Biochemist: The target is a Bacteroidota protein containing a co-chaperone DjlA N-terminal domain, and the binder is a nanobody, with each chain numbered sequentially.

Target: MFLNLLKGEEKAAFLTLARRVISADSDIAQKEMTLLDSMKREMELEDELELKMAEGTIEQLCAVFSSSKSKVSALMELIGIGFVDGKFVHEEQEVIFEIARHMGISKEETTMYIDWARRVYVN

Starting nanobody: QVQLQESGGGLVQPGGSLRLSCAASGDIDSILAKGWYRQSPGKQRELVATILLSGMTNHVYSVKGRFTISRENAKNAWYLQMNSLKPEDTGVYYCHAFLLDGEQSWGQGTQVTVSS

In silico complex, binder last:
């Protein structure tokens, strides 16, 4: 369903943002990399488009998303990715807040989504 | 508003299996995450499993390897396959939706009883 909401450029931007979240600290978990590889395969992304998006700033990547619904859905999925190994460290949170700002999602709303995800993923 | 309806509960022997179903109706586009919670006798309601729109899942430690959350997007439905059931799994199981703006929706619950 989420992938059906995204256009090809939005899919590539989403994957690139996800890589930025998981690489925000120096410690990349195996589960995070496996998840990204699975998502890339399901999106059927061309390598050329992914390489082009890899050079974008967070602001440029966020500008690819065209609707409020796709922005909120993308943010929620990125937060979930940050928790995939049971951790969501400060560096990943800072990237999430930067993404949210460029998507027009308030700090208060973003915090609410993070708090929910923490209760779900940190057991 | 989102309405949720569970089905598939019942009485089963230890080691048995059940499959719970949740059907969603209403403003389904507002759903950000889907889940299952349970409430055992004398305990607070607790998370069992969640699935995000991407298909990413999380299962609590006590059910890992035994329970599997899944979804069927075309039917606006999600499921909990419960295998190797134990008496400790006895309780009321609720489907759950986490919605835009932090709102939540709950089903009415379905009883699961694991007893010899």
């Amino acid at each position: 369903m989420f992938l059906n909401l995204l256009k090809g450029e939005e899919k590539a931007a989403f994957l690139t943002l996800a890589r930025r979240v998981i690489s925000a600290d120096s410690d990349i978990a195996q589960k995070e990399m496996t998840l990204l590889d699975s998502m890339k395969r399901e999106m059927e992304l061309e390598d050329e488009l992914e390489l082009k998006m890899a050079e974008g700033t967070i602001e440029q990547l966020c500008a690819v998303f065209s609707s409020s619904k796709s922005k909120v859905s993308a943010l929620m999925e990125l937060i979930g990715i940050g928790f995939v190994d049971g951790k969501f460290v400060h560096e990943e949170q800072e990237v999430i807040f930067e993404i949210a700002r460029h998507m027009g999602i308030s700090k208060e709303e973003t915090t609410m989504y993070i708090d929910w995800a923490r209760r779900v993923y940190v057991n | 508003q989102v309405q949720l309806q569970e089905s598939g509960g019942g009485l089963v022997q230890p080691g048995g299996s059940l499959r719970l179903s949740c059907a969603a109706s209403g403003d389904i586009d507002s759903i950000l995450a889907k889940g299952w919670y349970r409430q055992s006798p004398g305990k607070q309601r607790e998370l069992v499993a969640t699935i995000l729109l991407s298909g990413m899942t999380n299962h609590v430690y006590s059910v890992k390897g035994r329970f599997t959350i899944s979804r069927e997007n075309a039917k606006n439905a999600w499921y909990l396959q419960m295998n190797s059931l134990k008496p400790e799994d006895t309780g009321v199981y609720y489907c759950h939706a986490f919605l835009l703006d932090g709102e939540q929706s709950w089903g009415q619950g379905t009883q699961v009883t694991v007893s010899s």

Structural biologist: All structures and binding effects here come from computation, not measurement.

Biochemist: The first variant is H96I. The binder's His96, in CDR3, only grazes the target's Trp116. Briefly, what happens to predicted binding?

Structural biologist: It is badly impaired, so the starting design remains the baseline. The variant cannot be placed on the target with confidence. So faint a contact hardly explains that, though histidine may help support the loop.

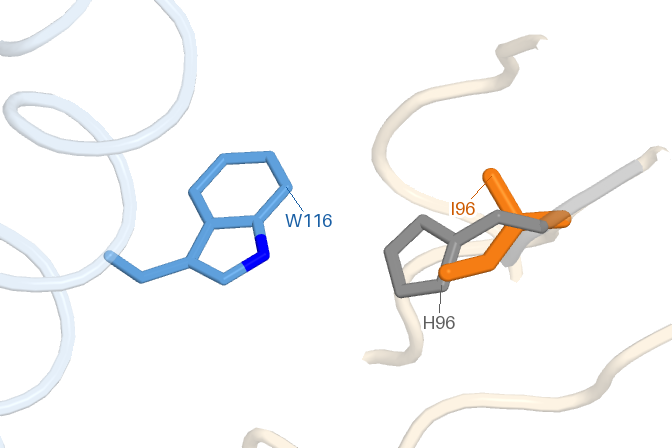
H96I beside the target's Trp116, with the old side chain gray, the new one orange and target residues blue. Here and below, any dashes link polar atoms that lie close in one sampled model; the discussion ignores those that don't recur across predictions.

Biochemist: Next is S54Y/F98L/D101G. Ser54 in CDR2 hydrogen-bonds to the target's Glu77. In CDR3, Phe98 rests against the target's Tyr113 and Trp116, while Asp101 makes a backbone hydrogen bond to Tyr113 and lies near its Glu109. Is predicted binding worse or better?

Structural biologist: Better, and this becomes the baseline. Tyr54 spreads over the target's Leu5, Leu6, Ser73, Ala74 and Glu77, Leu98 meets Met76 and Trp116, and Gly101 keeps the Tyr113 bond without a negative charge near Glu109. More packing and less repulsion could both help, but the swaps' shares cannot be separated.

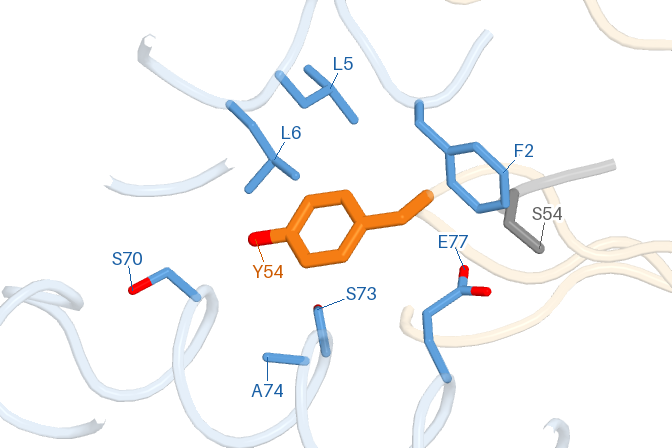
S54Y among the target's Leu5, Leu6, Ser73, Ala74 and Glu77.

Biochemist: Leu32 in CDR1 touches the target's Val72 and Tyr113. Hypothetically, would L32V make binding worse or better?

Structural biologist: Better, as modelled, so it is kept. Val32 touches only Val72, and the binder's Gly101 gains a backbone hydrogen bond to the target's Glu109, although Asp29 loses one to its Lys69. The shorter side chain may let CDR3 settle closer.

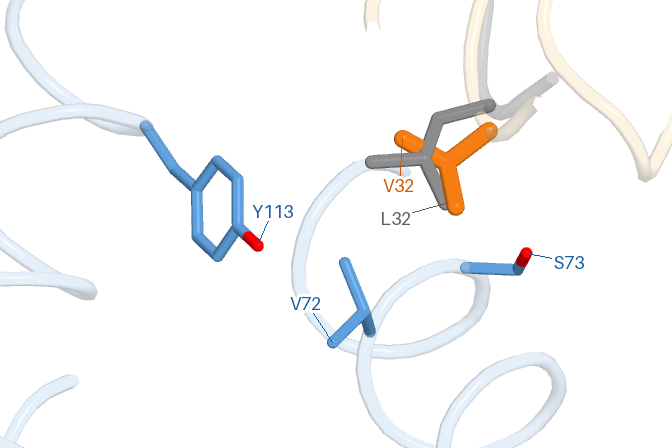
L32V with the target's Val72, Ser73 and Tyr113.

Biochemist: Asp29 in CDR1 now just brushes the target's Lys69. In which direction does D29N push predicted binding?

Structural biologist: Nowhere much, and the baseline stands. Asn29 makes a backbone hydrogen bond to Lys69, and the binder's Leu98 reaches the target's Tyr113. The negative charge seems dispensable here.

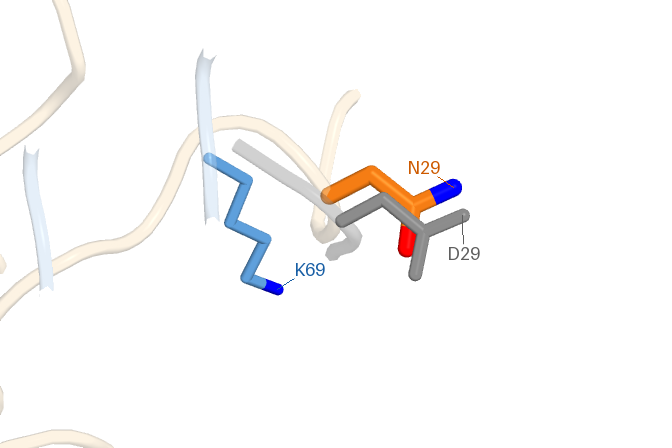
D29N next to the target's Lys69.

Biochemist: Gly101 has those backbone hydrogen bonds to the target's Glu109 and Tyr113. Briefly, G101P and binding?

Structural biologist: The prediction is that it impairs it, so glycine stays. Pro101 loses both bonds and only skims the target's Glu109, Met112 and Tyr113. Proline has no amide hydrogen to donate and restricts the backbone, either of which could be responsible.

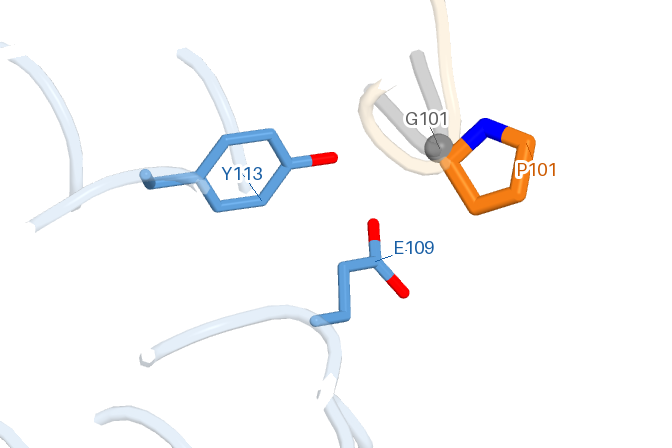
G101P with the target's Glu109 and Tyr113.

Biochemist: V32L/L98F/G101D restores the starting residues at those positions. Val32 contacts the target's Val72, Leu98 its Met76 and Trp116, and Gly101 its Glu109 and Tyr113. Is predicted binding worse or better?

Structural biologist: Worse, and the variant is dropped. Leu32 and Phe98 both touch Met76 and Tyr113, but Asp101 replaces the Glu109 bond with a meeting of like charges. Crowding or repulsion may contribute, though no single swap can be blamed.

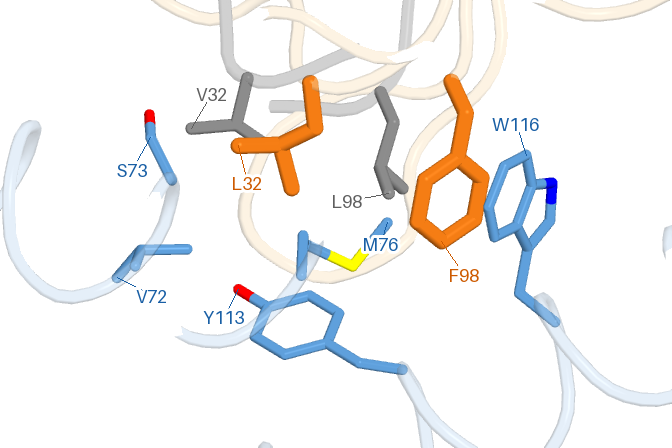
L98F and V32L near the target's Val72, Met76, Tyr113 and Trp116.

Biochemist: Lys34 in CDR1 has no consistent contact with the target. Hypothetically, would K34E make binding worse or better?

Structural biologist: It is predicted to be better, giving a new baseline. Glu34 has no lasting contact either, but the binder's Ile28 and Ile31 gain backbone hydrogen bonds to the target's Lys69, and Leu98 adds Tyr113. The effect looks indirect, perhaps through loop shape or overall charge.

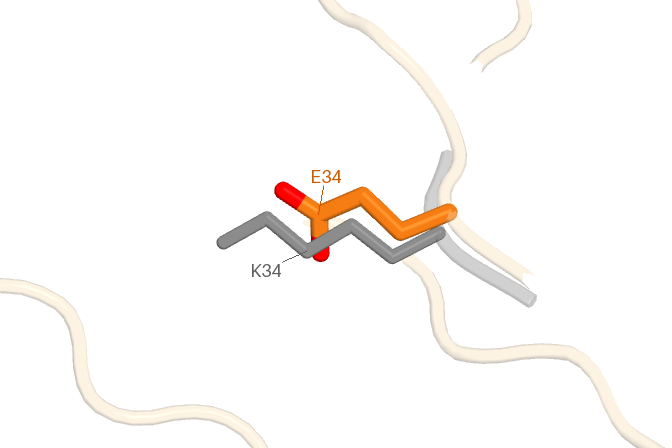
K34E, with no target residue near enough to be drawn.

Biochemist: With Val32 still against the target's Val72, in which direction does V32L alone push predicted binding?

Structural biologist: Sharply downward, so valine stays. Leu32 regains the target's Tyr113 and the binder's Asp29 bonds to Lys69, but Ile28 loses its Lys69 bond, Gly55 its Glu77 bond and Tyr54 its contact with Ala74. Leucine's extra length probably nudges the loops out of place.

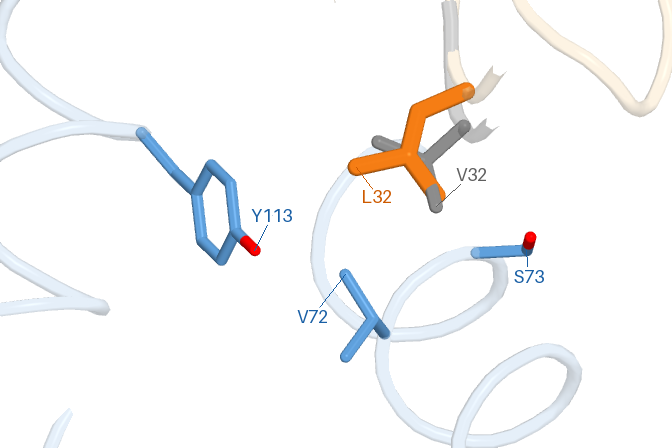
V32L with the target's Val72, Ser73 and Tyr113.

Biochemist: Then A33M/T50I/G102P. The binder's Ala33 sits on the target's Trp116, Thr50 on Trp116 and Val120, and Gly102 hardly reaches Tyr113. Briefly, what is the expected effect on binding?

Structural biologist: It impairs it severely, and none is kept. Met33 retains Trp116, Ile50 holds only Val120, and Pro102 lies against Glu109, Met112 and Tyr113. The binder's Leu52 loses Trp116, and Gly101 loses both backbone bonds. Added bulk or a stiffer CDR3 might be the cause.

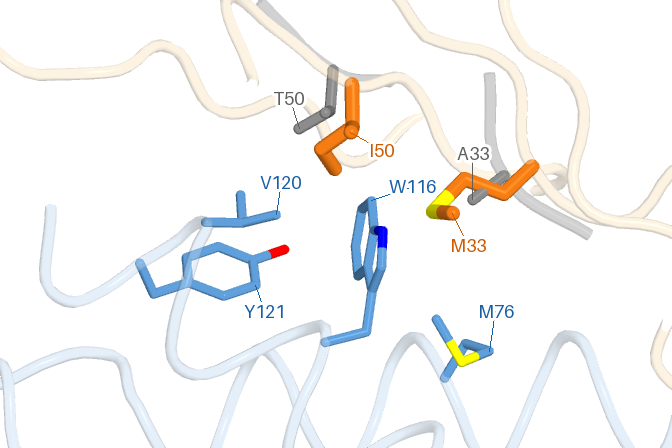
T50I and A33M near the target's Met76, Trp116, Val120 and Tyr121.

Biochemist: Now I28P/G55A/L99F. The binder's Ile28 and Gly55 make backbone hydrogen bonds to the target's Lys69 and Glu77 respectively, and Leu99 grazes Tyr113. Is predicted binding worse or better?

Structural biologist: Much worse, so the baseline holds. Both bonds disappear, and Phe99 is no more engaged than leucine. Proline and alanine may restrict backbone shapes that the loops need, but the swaps are not tested separately.

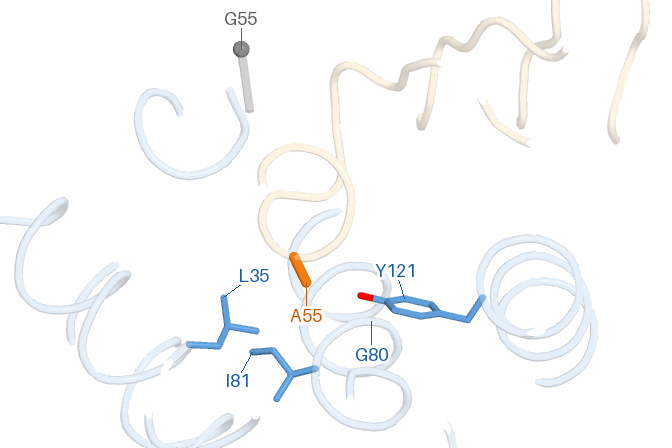
G55A near the target's Leu35, Gly80, Ile81 and Tyr121, with the old binder laid onto the new pose.

Biochemist: Leu52 in CDR2 nestles against the target's Met76, Glu77 and Trp116. Hypothetically, would L52K make binding worse or better?

Structural biologist: Far worse in the prediction, and leucine stays. Despite the chance to pair with Glu77, Lys52 finds no stable contact, and the binder's Thr50 also loses Trp116. Burying a charge beside methionine and tryptophan is probably too costly.

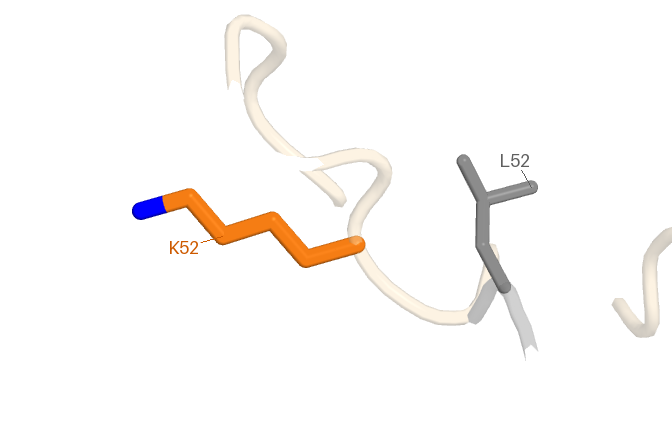
L52K, with the old binder laid onto the new pose and no target residue near enough to be drawn.

Biochemist: Tyr54 covers the target's Leu5, Leu6, Ser73, Ala74 and Glu77, with a backbone bond to Glu77. In which direction does Y54W push predicted binding?

Structural biologist: It stays about level, so tyrosine remains. Trp54 gives up Leu5 but reaches the target's Phe14, Phe65 and Ser70, and bonds backbone to backbone with Phe2. Meanwhile the binder's Ile31 loses its Lys69 bond and Leu53 loses Ser73. The site seems to accept either ring, with gains and losses offsetting.

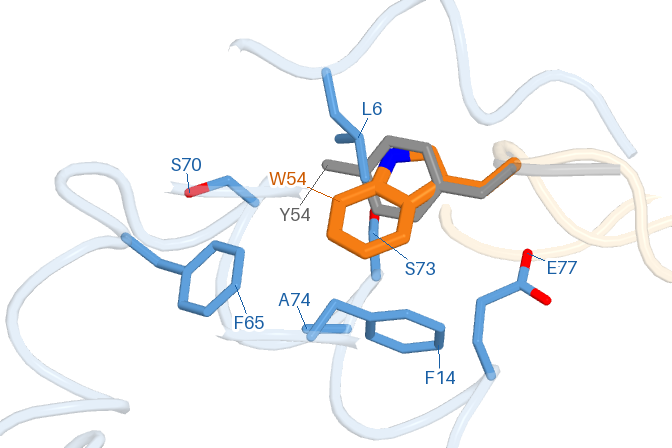
Y54W among the target's Leu6, Phe14, Phe65, Ser73, Ala74 and Glu77.

Biochemist: The binder's Ile28 has its backbone bond to the target's Lys69. Briefly, I28W and predicted binding?

Structural biologist: No real effect, and it is not adopted. Trp28 scarcely meets Lys69, but the binder's Asp29 gains a backbone bond and a salt bridge to it, and Leu100 leans on it. Neighbors can apparently take over that hold.

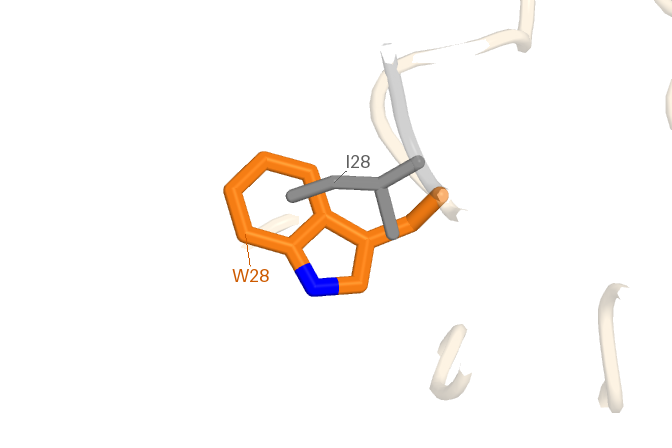
I28W, with no target residue near enough to be drawn.

Biochemist: Back to Tyr54, lying between the target's Leu5, Leu6 and the helix carrying Ser73, Ala74 and Glu77. Is predicted binding worse or better with Y54I?

Structural biologist: Worse, so it is set aside. Ile54 keeps most of those contacts and adds a backbone bond with the target's Leu3, but loses Leu5, while the binder's Ile28 and Ile31 let go of Lys69. Hydrophobicity alone seems insufficient, and a broad ring probably fills the site better.

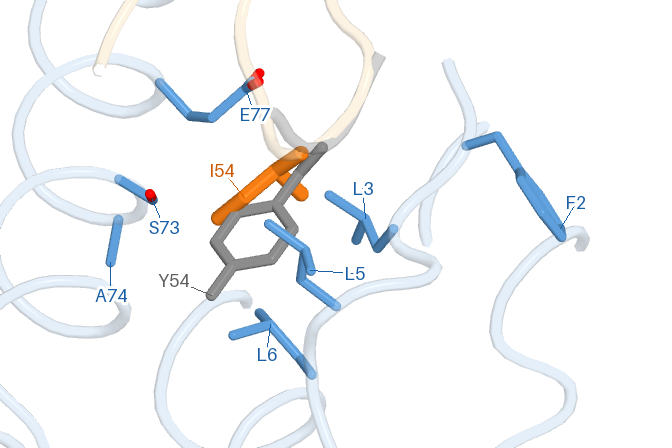
Y54I with the target's Leu3, Leu5, Leu6, Ser73, Ala74 and Glu77.

Biochemist: Hypothetically, would Y54G, removing that ring from the same patch altogether, make binding worse or better?

Structural biologist: Worse, by the prediction, and tyrosine stays again. Gly54 retains only the backbone bond to the target's Glu77, and the same Lys69 bonds vanish. That supports the idea that the ring both packs and steadies the pose.

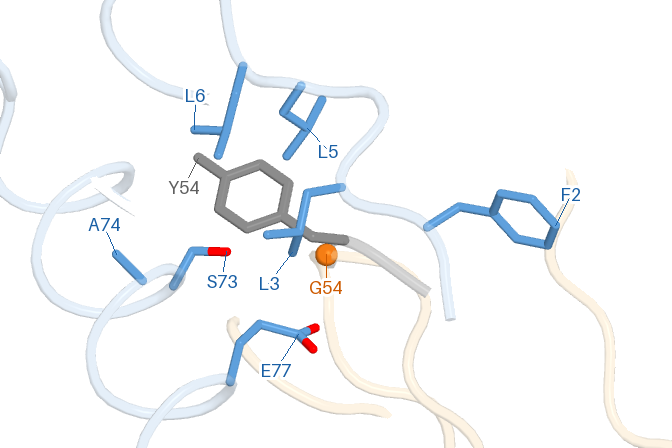
Y54G with the target's Leu5, Leu6, Ser73, Ala74 and Glu77.

Biochemist: Leu53 in CDR2 touches the target's Leu5, Lys69 and Ser73. In which direction does L53Y push predicted binding?

Structural biologist: Upward, making this the baseline. Tyr53 has the same partners. The binder's Asp29 replaces Ile28 in bonding to Lys69, and Leu100 also settles against that lysine. A flat ring may cover lysine's long chain better, though the contacts alone do not establish why.

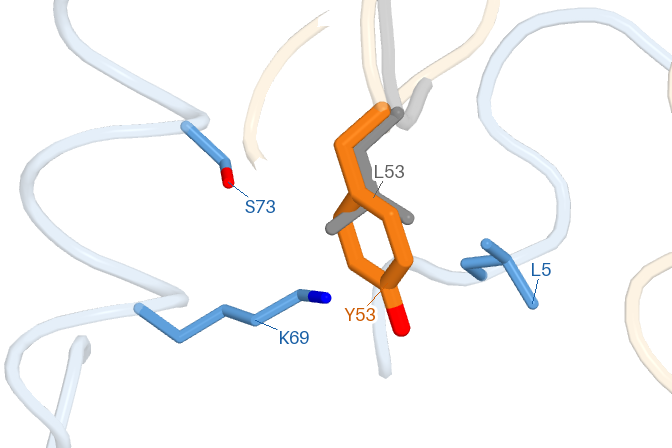
L53Y with the target's Leu5, Lys69 and Ser73.

Biochemist: Consider D29T/Y54W/L100G. Asp29 has a backbone bond to the target's Lys69, Tyr54 occupies its patch by Leu6 and Ala74, and Leu100 in CDR3 covers Ser68, Lys69 and Val72. Briefly, what happens to predicted binding?

Structural biologist: It is heavily impaired, so the baseline is unchanged. Thr29 keeps the bond and Trp54 again reaches the target's Phe14 and Phe65, but Gly100 loses leucine's packing. Since Y54W alone is neutral on an earlier baseline, I suspect L100G, without being able to isolate it.

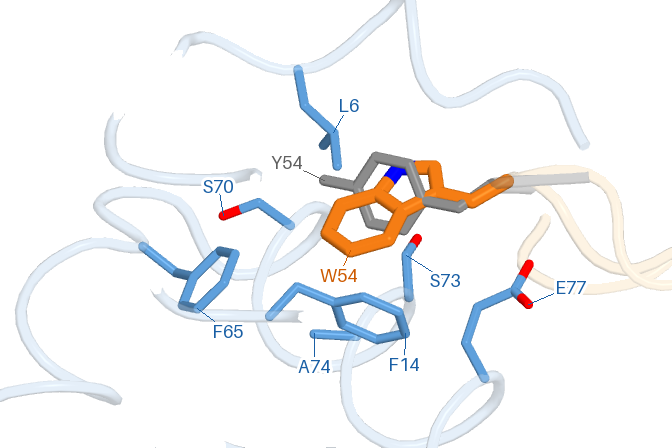
Y54W among the target's Leu6, Phe14, Phe65, Ser70, Ala74 and Glu77.

Biochemist: Leu52 still sits against the target's Met76, Glu77 and Trp116. Is predicted binding worse or better with L52Y?

Structural biologist: Far worse, and it is discarded. Tyr52 touches the same residues, and the binder's His96 even gains Trp116, so the contacts do not explain the drop. Together with the lysine result, it suggests a snug, nonpolar space suited to leucine.

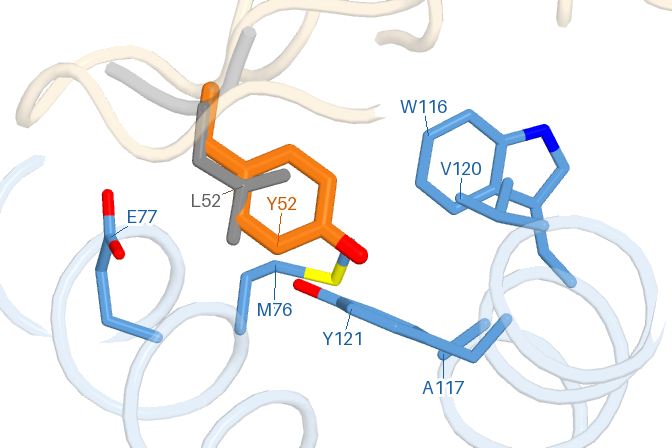
L52Y near the target's Met76, Glu77, Trp116, Val120 and Tyr121.

Biochemist: Which design comes out best overall?

Structural biologist: The one carrying L32V/K34E/L53Y/S54Y/F98L/D101G. It is predicted to bind far better than the start, with a confidently modelled interface.

Final nanobody: QVQLQESGGGLVQPGGSLRLSCAASGDIDSIVAEGWYRQSPGKQRELVATILYYGMTNHVYSVKGRFTISRENAKNAWYLQMNSLKPEDTGVYYCHALLLGGEQSWGQGTQVTVSS

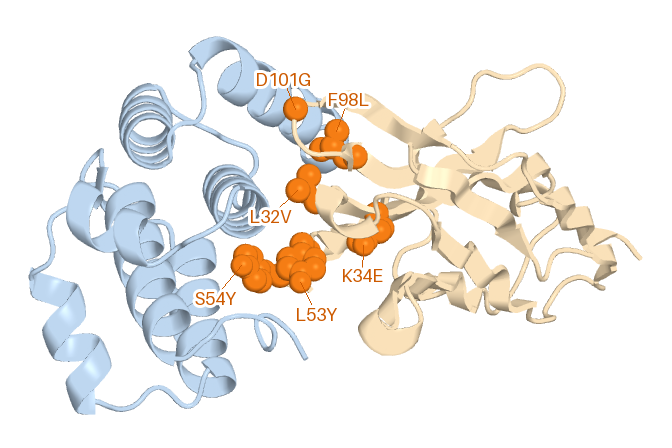
The final complex, with the target pale blue, the binder pale orange and side chains that differ from the start as orange spheres.

Biochemist: What does this target want from a binder?

Structural biologist: The predictions favor close packing across its helices, with CDR2 doing much of the work. Binder position 52 wants leucine against the target's Met76, Glu77 and Trp116. Position 53 prefers tyrosine by Lys69, and 54 a large aromatic by Leu6 and Ala74. The binder's Leu47, Thr50, Met56 and Asn58 extend the interface across the target's Val120 and Tyr121.

Elsewhere on the binder, they favor compact valine at 32, glutamate over lysine at 34, and keeping His96. Leu98 and Leu100 supply hydrophobic cover, and Gly55 and Gly101 make backbone bonds, though much of the evidence for these comes from combined swaps. Positions 28 and 29 look more tolerant.

They argue against lysine or tyrosine at 52, leucine at 32, isoleucine or glycine at 54 and proline at 101, and less certainly against an acid facing the target's Glu109 or extra bulk around its Trp116.